The target is the quinol monooxygenase YgiN from Actinomycetes: MNDTSGRHYLVLAEYLPEEGRTAEVLALLGELAEASRAEPGNLGYRFHRDAERPDRILIVEHYTDAAAFQAHRDSEHFRRIGAGRILPLLAERTVTAYEGPV

The starting binder is a nanobody: QVQLQESGGGLVQAGGSLRLSCAASGSTFPIVLMGWYRQAPGKEREFVAGILWDGFTSYADSVKGRFTISRDNDTVYLQMNSLKPEDTAVYYCAATYLLDPATGRLRKYWGQGTQVTVSS

Backbone model:
């Protein structure tokens, strides 16, 4: 596979778990991250706790293009883990996508 | 403003059934997830069942095979069969709305809760 370093699709997601659910969400994100990194179009998947708001989680995802991100959203693992297990534990969520060199 | 109104709670003997319903109103934003949660005295609120906009369902292990979630438009139902005293709790409806498609912003709103009491 050729390097796509000149064009990337960056996704920033912020999760706010329900009170008391942050550890459970982090564990599930570990599972989702592992599956997501196996996708052909995924170039990276990391998640981080906010140091000042420790119940907020920032997820940084890189894909080759918008179609690769759409394939991620349509995947069995995203549907099962992301939508089916994580989303019910969240109070709020945002997802912003950016095209271009990152 | 978003409002969620639960109904159908009550007192039932072990082995019995109840059907909860919850109607969401007050917003034109799409609902992406509706679900039921419960809180027993002295315990944290826990997930029971959820249903996505496309009909995909998920359940807590403790209720699989006994409870069924379903949705009709902005109303969600929970059919609870083979009830046990351990199912006694306040049951809360929640709905997660897509507030901004451009940023994928989701927010969950809660009902007031309905009491379910299962006597032995």
């Amino acid at each position: 596979m050729n390097d796509t370093s000149g064009r990337h699709y960056l996704v920033l997601a912020e999760y706010l778990p329900e009170e008391g659910r942050t550890a459970e969400v982090l564990a599930l994100l570990g599972e989702l991250a592992e599956a997501s990194r196996a996708e052909p179009g995924n170039l990276g998947y990391r998640f981080h706790r906010d140091a000042e708001r420790p119940d907020r989680i920032l997820i940084v995802e890189h894909y080759t293009d918008a179609a690769a991100f759409q394939a991620h959203r349509d995947s069995e693992h995203f549907r099962r883990i992301g939508a089916g297990r994580i989303l019910p534990l969240l109070a709020e969520r945002t997802v912003t996508a950016y095209e271009g060199p990152v | 403003q978003v409002q969620l109104q639960e109904s159908g709670g009550g007192l039932v003997q072990a082995g019995g059934s109840l059907r909860l319903s919850c109607a969401a109103s007050g917003s034109t934003f799409p609902i992406v997830l509706m679900g039921w949660y419960r809180q027993a005295p002295g315990k944290e609120r826990e997930f029971v069942a959820g249903i996505l906009w496309d009909g995909f369902t998920s359940y807590a292990d403790s209720v699989k095979g006994r409870f069924t979630i379903s949705r009709d438009n902005d109303t969600v139902y929970l059919q609870m069969n083979s009830l046990k005293p351990e199912d006694t709790a306040v049951y809360y409806c929640a709905a997660t709305y897509l507030l901004d498609p451009a940023t994928g912003r989701l927010r969950k709103y809660w009902g007031q809760g309905t009491q379910v009491t299962v006597s032995s």

The site combines a helical stretch of the target, from Arg79 to Leu89, with a strand from Ala91 to Thr96 and the nearby Glu18 and Arg21. The nanobody's CDR1, CDR2 and framework cover the helical part, while CDR3 pairs with the strand through backbone hydrogen bonds. Numbering is sequential along each chain, not by an antibody scheme, and every replacement is in the binder. All structures and binding outcomes here are computed predictions, not assay measurements.

What does Leu33Val + Asp54Ser + Ser58His + Arg107Val do to the starting design? The variant is predicted to bind much more weakly, and cannot be placed reliably on the target. It removes the charges with which Asp54 and Arg107 pair with target Arg79 and Glu92. It also alters Leu33, which rests on target Leu87 and Pro88, and Ser58, which hydrogen-bonds to target Gly84. Any of these changes could contribute.

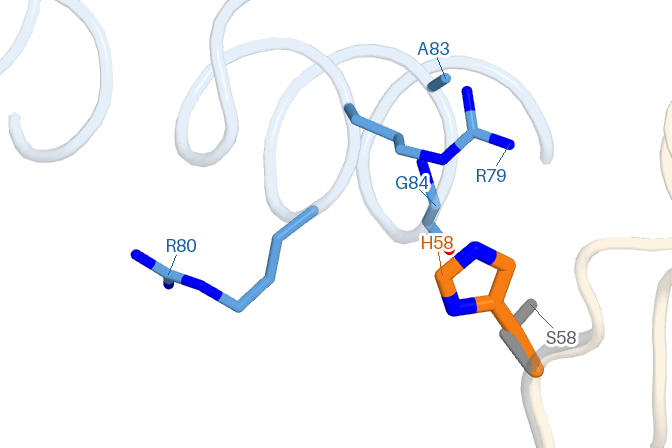
Ser58His is overlaid on the earlier pose near target Arg79, Ala83 and Gly84, with the old side chain gray, the new one orange and target residues blue. The close-ups each come from a single predicted structure, whose polar contacts are dashed; the text goes by what most predictions agree on, which may be fewer bonds.

How does Leu52Thr fare by itself? It is predicted to be strongly deleterious. This CDR2 leucine only grazes target Ala83 and Leu87, yet with the smaller, more polar threonine no dependable binding arrangement emerges. Such light contacts do not explain so large an effect.

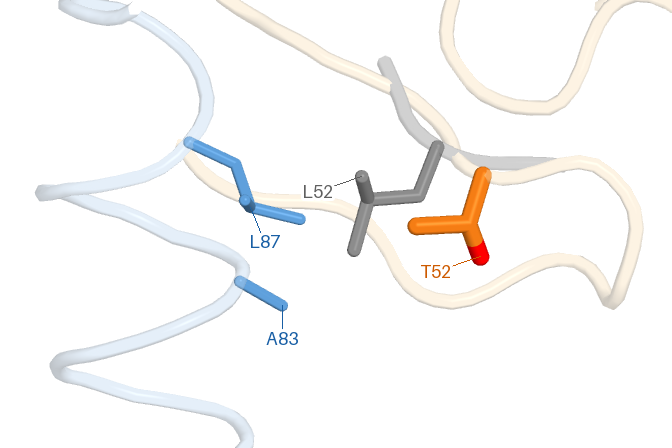
Leu52Thr is shown beside target Ala83 and Leu87.

What follows from Leu33Ile + Phe56Asn + Gly104Trp? The variant badly underperforms the start in silico, and its position on the target is uncertain. Originally Phe56 lies against target Arg79, and the Gly104 backbone bonds to target Arg93. Lost nonpolar surface or crowding by tryptophan might be responsible, but neither is tested separately.

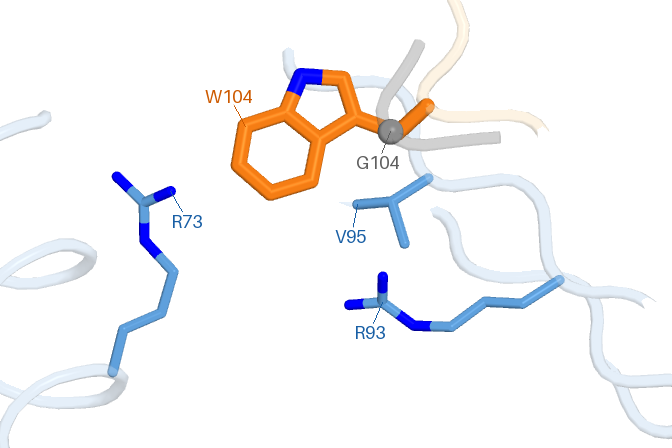
Gly104Trp appears with target Arg73, Arg93 and Val95.

How does Leu52Thr + Phe56Leu + Ser58Thr + Asp100Asn compare with the start? It is predicted to bind more tightly and becomes the best design so far. In CDR2, Thr52 settles against target Ala83, and Leu56 maintains the contact with target Arg79. Thr58 keeps serine's hydrogen bond to the target Gly84 backbone and adds packing there, plausibly through its extra methyl group. Position 100 in CDR3 makes no lasting contact before or after. Leu52Thr, unfavorable alone, is tolerated in this company.

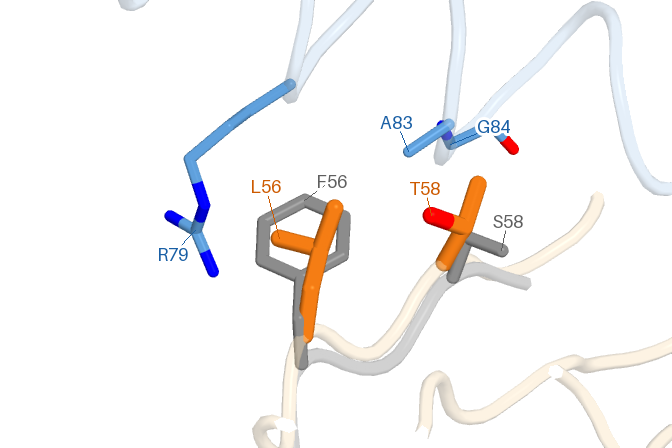
Phe56Leu and Ser58Thr are shown with target Arg79, Ala83 and Gly84.

What happens when Leu56Glu is added to this design? Predicted binding is weaker. Glutamate exchanges leucine's packing against target Arg79 for a salt bridge, while framework Tyr37 loses its packing against target Pro88. Pairing charges means shedding some of their surrounding water, so the bridge may not repay the nonpolar contact given up.

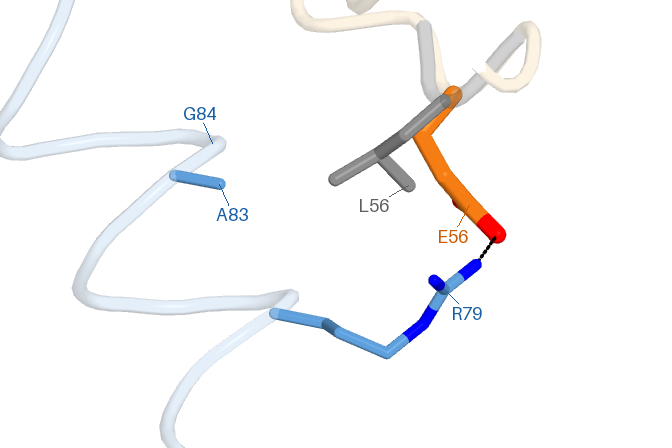
Leu56Glu is drawn near target Arg79, Ala83 and Gly84.

What about Leu56Met + Thr58Ile + Thr103Val + Arg105Val? This set is predicted to be highly deleterious and yields no trustworthy complex. Isoleucine lacks the hydroxyl that Thr58 offers target Gly84, one possible cause. The other replacements alter residues touching target Arg79, Val95 and Thr94, so the blame cannot be assigned.

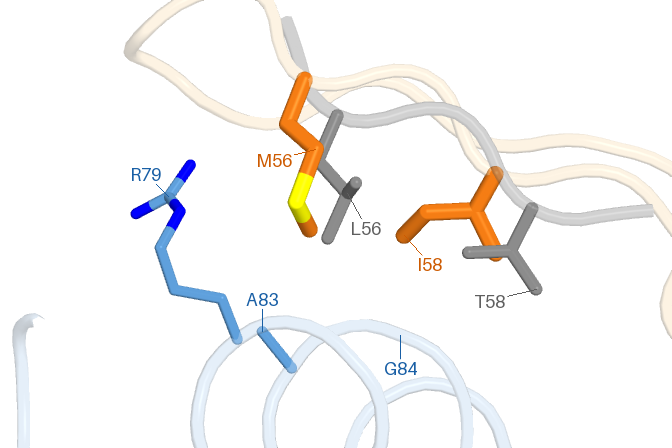
Leu56Met and Thr58Ile appear beside target Arg79, Ala83 and Gly84.

What is the effect of Arg105Phe in CDR3? It is predicted to be beneficial and is carried forward. Arginine lies against target Thr94, whereas phenylalanine covers both Thr94 and Glu92 of the target. Alternate side chains of a strand point the same way, and a flat ring seems well suited to spanning this pair.

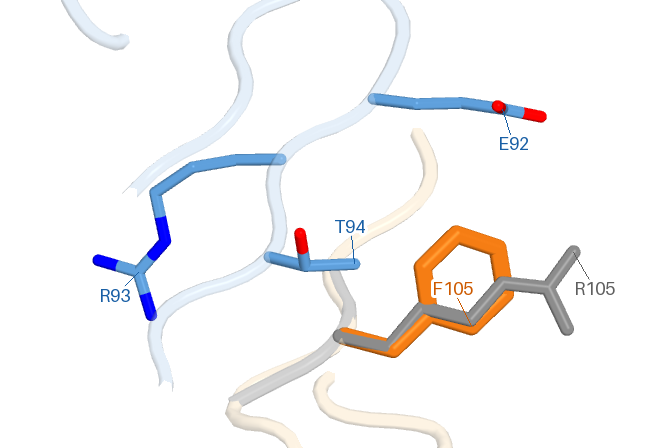
Arg105Phe is shown along target Glu92, Arg93 and Thr94.

Where does Thr52Asn + Asn100Asp + Phe105Tyr lead? It falls far short of the best design so far in silico. Position 52 only brushes target Ala83 before and after, and position 100 still has no steady partner. Tyr105 retains the ring's packing and hydrogen-bonds to target Glu92, but Arg107 loses its packing and salt bridge there. Thr58 also loses its bond to target Gly84. A new salt bridge from framework Glu44 to target Arg21 evidently does not compensate.

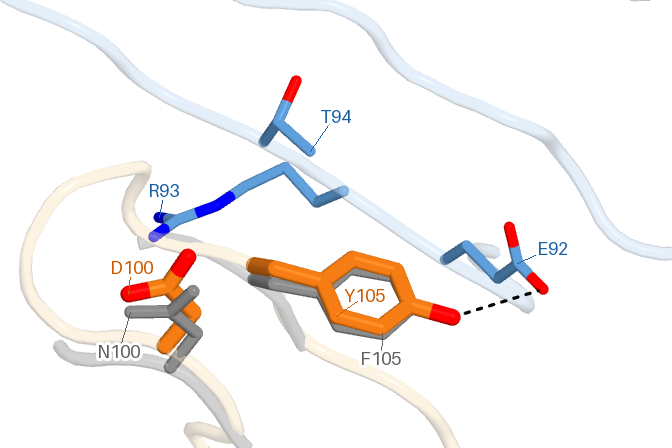
Phe105Tyr and Asn100Asp are drawn with target Glu92, Arg93 and Thr94.

And Phe105Tyr alone? It is predicted to be neutral, and Phe105 stays. Again tyrosine bonds to target Glu92 while Arg107 lets go of it, apparently an even trade. The previous variant's decline therefore probably involves Thr52Asn, Asn100Asp or their interplay with tyrosine.

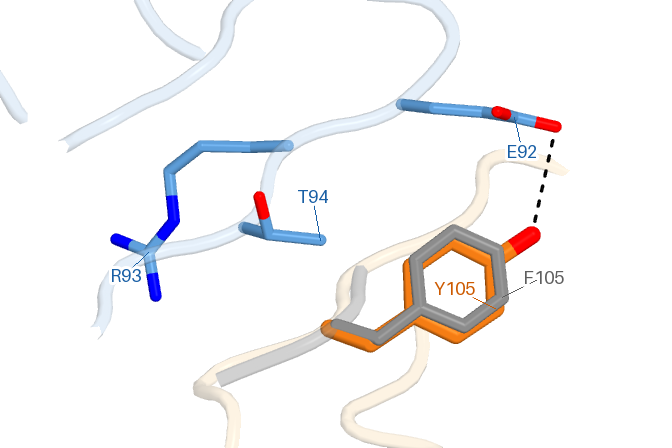
Phe105Tyr appears alongside target Glu92, Arg93 and Thr94.

How does Asp54Ser + Thr103Ile + Arg107Leu turn out? Much weaker binding is predicted, with no reliable placement of the nanobody. Serine and leucine cannot form the salt bridges to target Arg79 and Glu92. The first variant removes the same charges with a similar result, suggesting that they matter, although the change beside target Val95 and Thr96 is not separated from them.

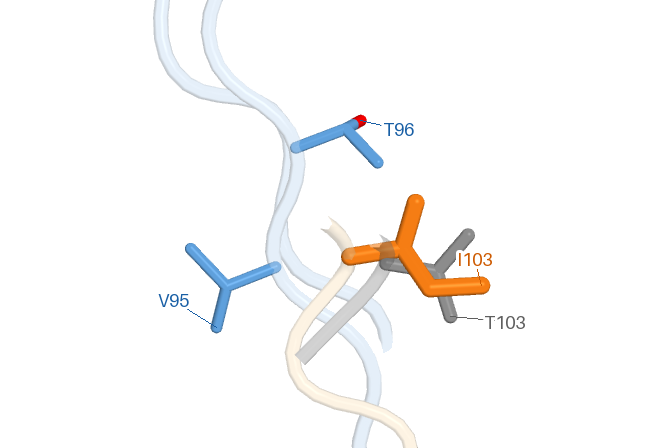
Thr103Ile is overlaid on the earlier pose beside target Val95 and Thr96.

What does Leu106Trp do in CDR3? It is predicted to be strongly deleterious. Tryptophan preserves leucine's backbone pairing and packing with target Arg93, and also reaches target Leu87. These contacts do not account for the decline, though the bulky ring may strain the fit between the target's helix and strand.

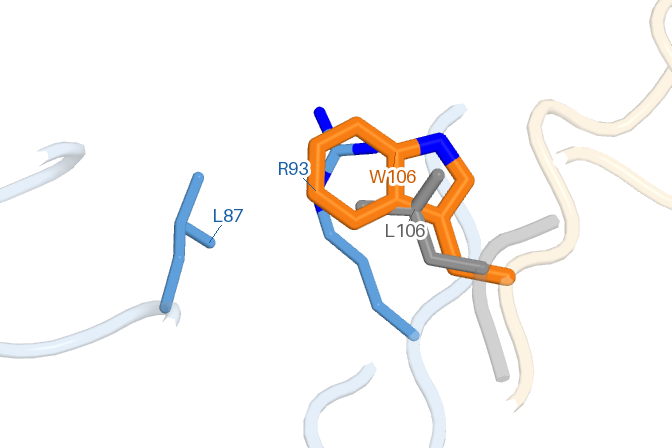
Leu106Trp is shown with target Leu87 and Arg93.

How does the design respond to Thr103Tyr? It underperforms by a wide margin in silico. The backbone bond to target Val95 survives, but threonine's packing against target Thr96 disappears, as does the bond from Thr58 to target Gly84. A long aromatic side chain may fit poorly where a compact, branched one sits against the strand.

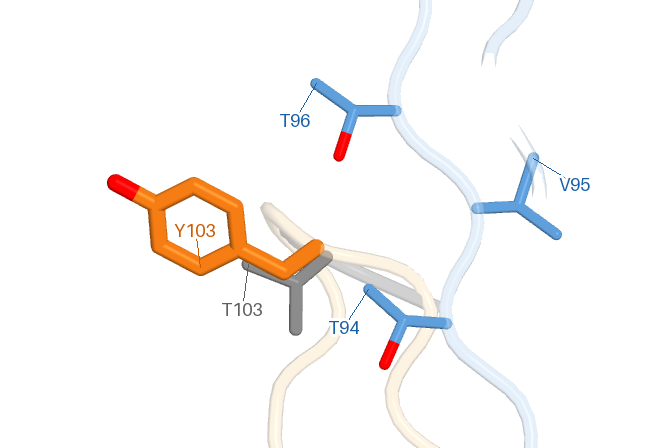
Thr103Tyr is drawn beside target Thr94, Val95 and Thr96.

What comes of Leu33Arg + Asp54Asn + Thr103Val + Lys108Tyr? The variant is expected to bind far more weakly, and its bound arrangement is unresolved. Lys108 normally forms a salt bridge with target Glu18 and hydrogen-bonds to the target backbone at Pro88, Leu90 and Ala91, a network tyrosine is unlikely to reproduce fully. Placing a charge by target Leu87 and removing the one facing target Arg79 could also hurt.

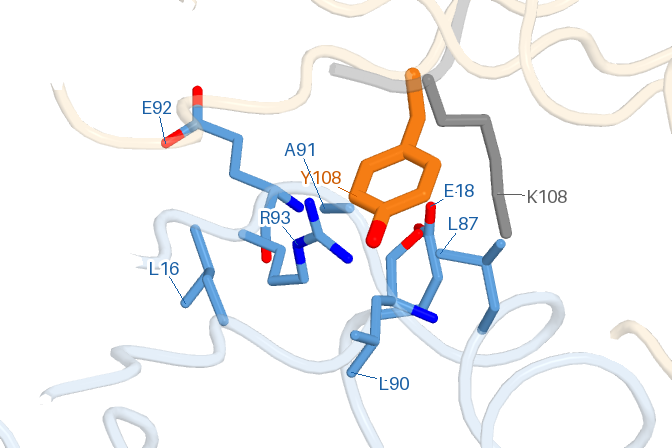
Lys108Tyr is overlaid on the earlier pose among target residues including Glu18, Leu90 and Ala91.

What is the result of Trp53Asp + Thr57Ile + Thr103Ile? It outperforms the best design so far in silico and takes its place. Ile103, branched near the backbone like threonine, keeps the bond to target Val95 and the packing against target Thr96. CDR2 positions 53 and 57 have no persistent target contact in either form, but nearby Leu56 now also reaches target Ala83. The loop may have adjusted, though no single replacement can take the credit.

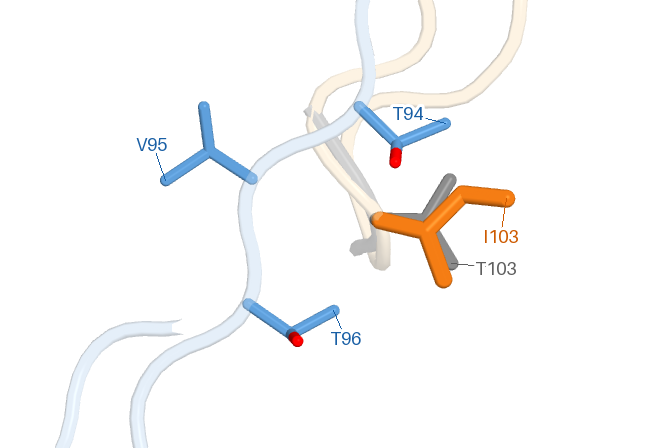
Thr103Ile appears with target Thr94, Val95 and Thr96.

How does Leu33Ile + Leu56Phe + Gly104Ala compare with that design? It is predicted to bind more weakly. Ile33 holds target Leu87 but loses target Pro88, and Phe56 holds target Arg79 but loses target Ala83. Tyr37's packing against target Pro88 and Thr58's bond to target Gly84 also go. Ala104 and Leu106 gain contact with target Val95 and Leu87 respectively, seemingly too little to offset those losses.

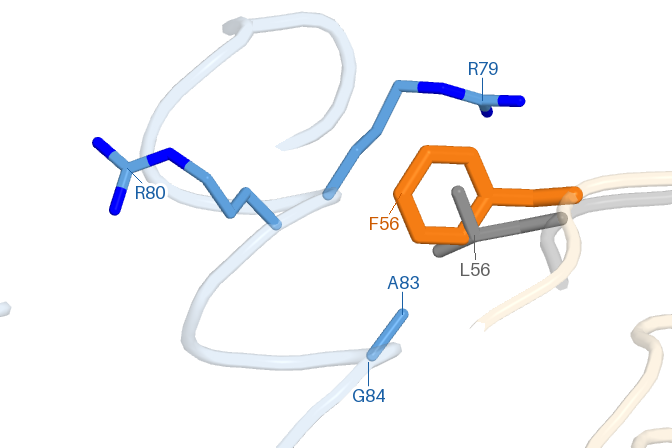
Leu56Phe is shown near target Arg79, Arg80, Ala83 and Gly84.

What happens with Leu56Glu + Leu106Ile + Arg107Ala? The combination is predicted to be deleterious. Ile106 reproduces leucine's contacts with target Arg93. Glu56, however, scarcely reaches target Arg79 and leaves target Ala83, while Ala107 gives up the salt bridge and merely skims target Ala91 and Glu92. These losses are the likelier causes, consistent with the result for Leu56Glu alone.

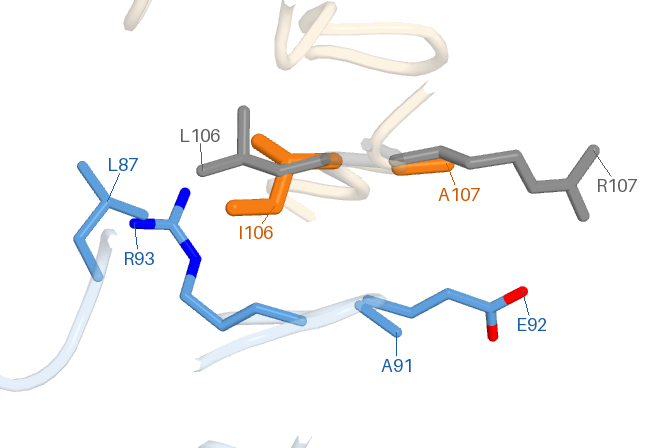
Leu106Ile and Arg107Ala are drawn with target Leu87, Ala91, Glu92 and Arg93.

How does Phe29Leu + Thr52Leu + Thr58Ser + Ile103Thr fare? Predicted binding is about unchanged, and the set is not adopted. Position 29 in CDR1 has no regular target contact either way. Leu52 sits more firmly against target Ala83, Ser58 keeps the bond to target Gly84 without the packing, and Thr103 matches isoleucine's contacts. Restoring these three starting residues may matter little, or opposing effects may cancel.

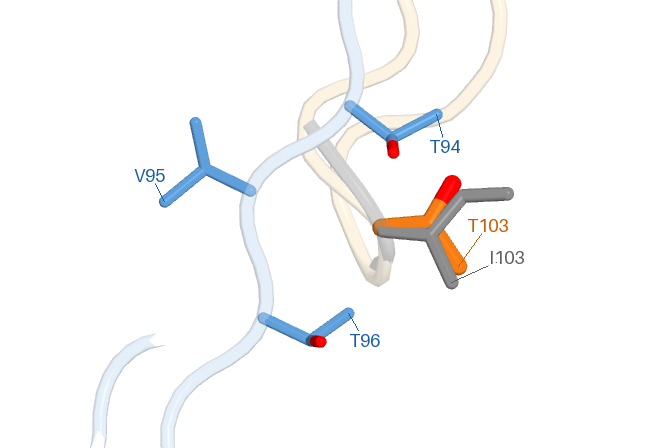
Ile103Thr appears beside target Thr94, Val95 and Thr96.

What does Leu33Gln do in CDR1? It performs about equally in silico, so leucine remains. Glutamine stays against target Leu87 but loses the contact with target Pro88. Its methylene groups may supply enough of leucine's nonpolar surface.

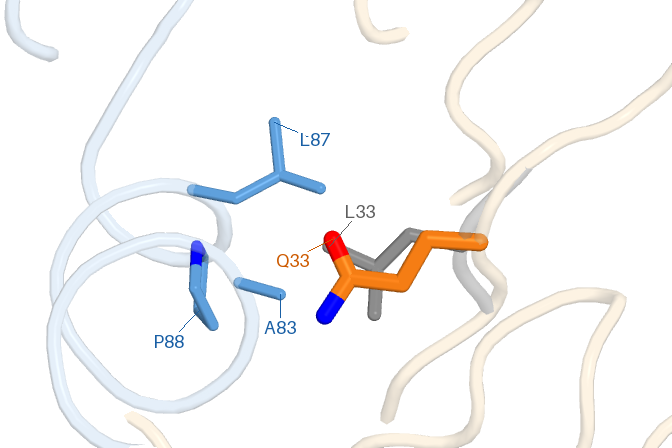
Leu33Gln is shown with target Ala83, Leu87 and Pro88.

The best design overall carries Leu52Thr + Trp53Asp + Phe56Leu + Thr57Ile + Ser58Thr + Asp100Asn + Thr103Ile + Arg105Phe. It is predicted to bind much more tightly than the start, with a confidently modelled interface.

Its sequence is: QVQLQESGGGLVQAGGSLRLSCAASGSTFPIVLMGWYRQAPGKEREFVAGITDDGLITYADSVKGRFTISRDNDTVYLQMNSLKPEDTAVYYCAATYLLNPAIGFLRKYWGQGTQVTVSS

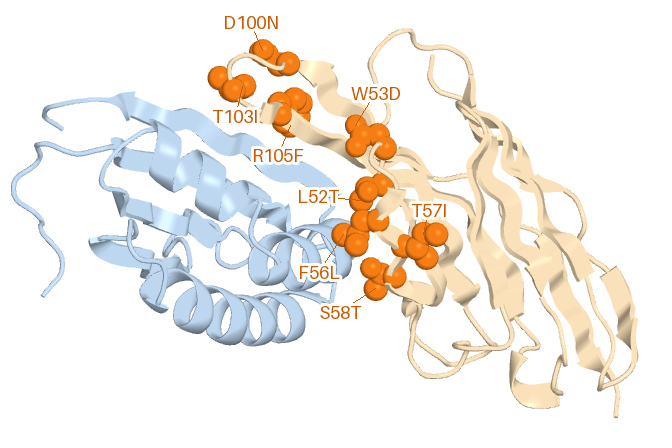
The final complex has the target in pale blue and the binder in pale orange, with side chains that differ from the start as orange spheres.

Along the target's strand, the predictions favor a CDR3 that pairs its backbone through binder positions 103, 106 and 108. They prefer isoleucine or threonine at 103, phenylalanine or tyrosine at 105, and leucine over tryptophan at 106. Lys108, Arg107 and Asp54 complement target Glu18, Glu92 and Arg79 and appear worth keeping, although none is replaced alone.

Over the helical part, the predictions favor leucine at binder position 56 against target Arg79 and Ala83, and a small hydroxyl-bearing residue at 58 for the target Gly84 backbone. Leucine or glutamine serves at 33 against target Leu87, with framework Tyr37 and Phe47 covering target Pro88. The changes they discourage are large aromatics at binder positions 103 and 106, glutamate at 56, and combinations that strip several salt bridges at once.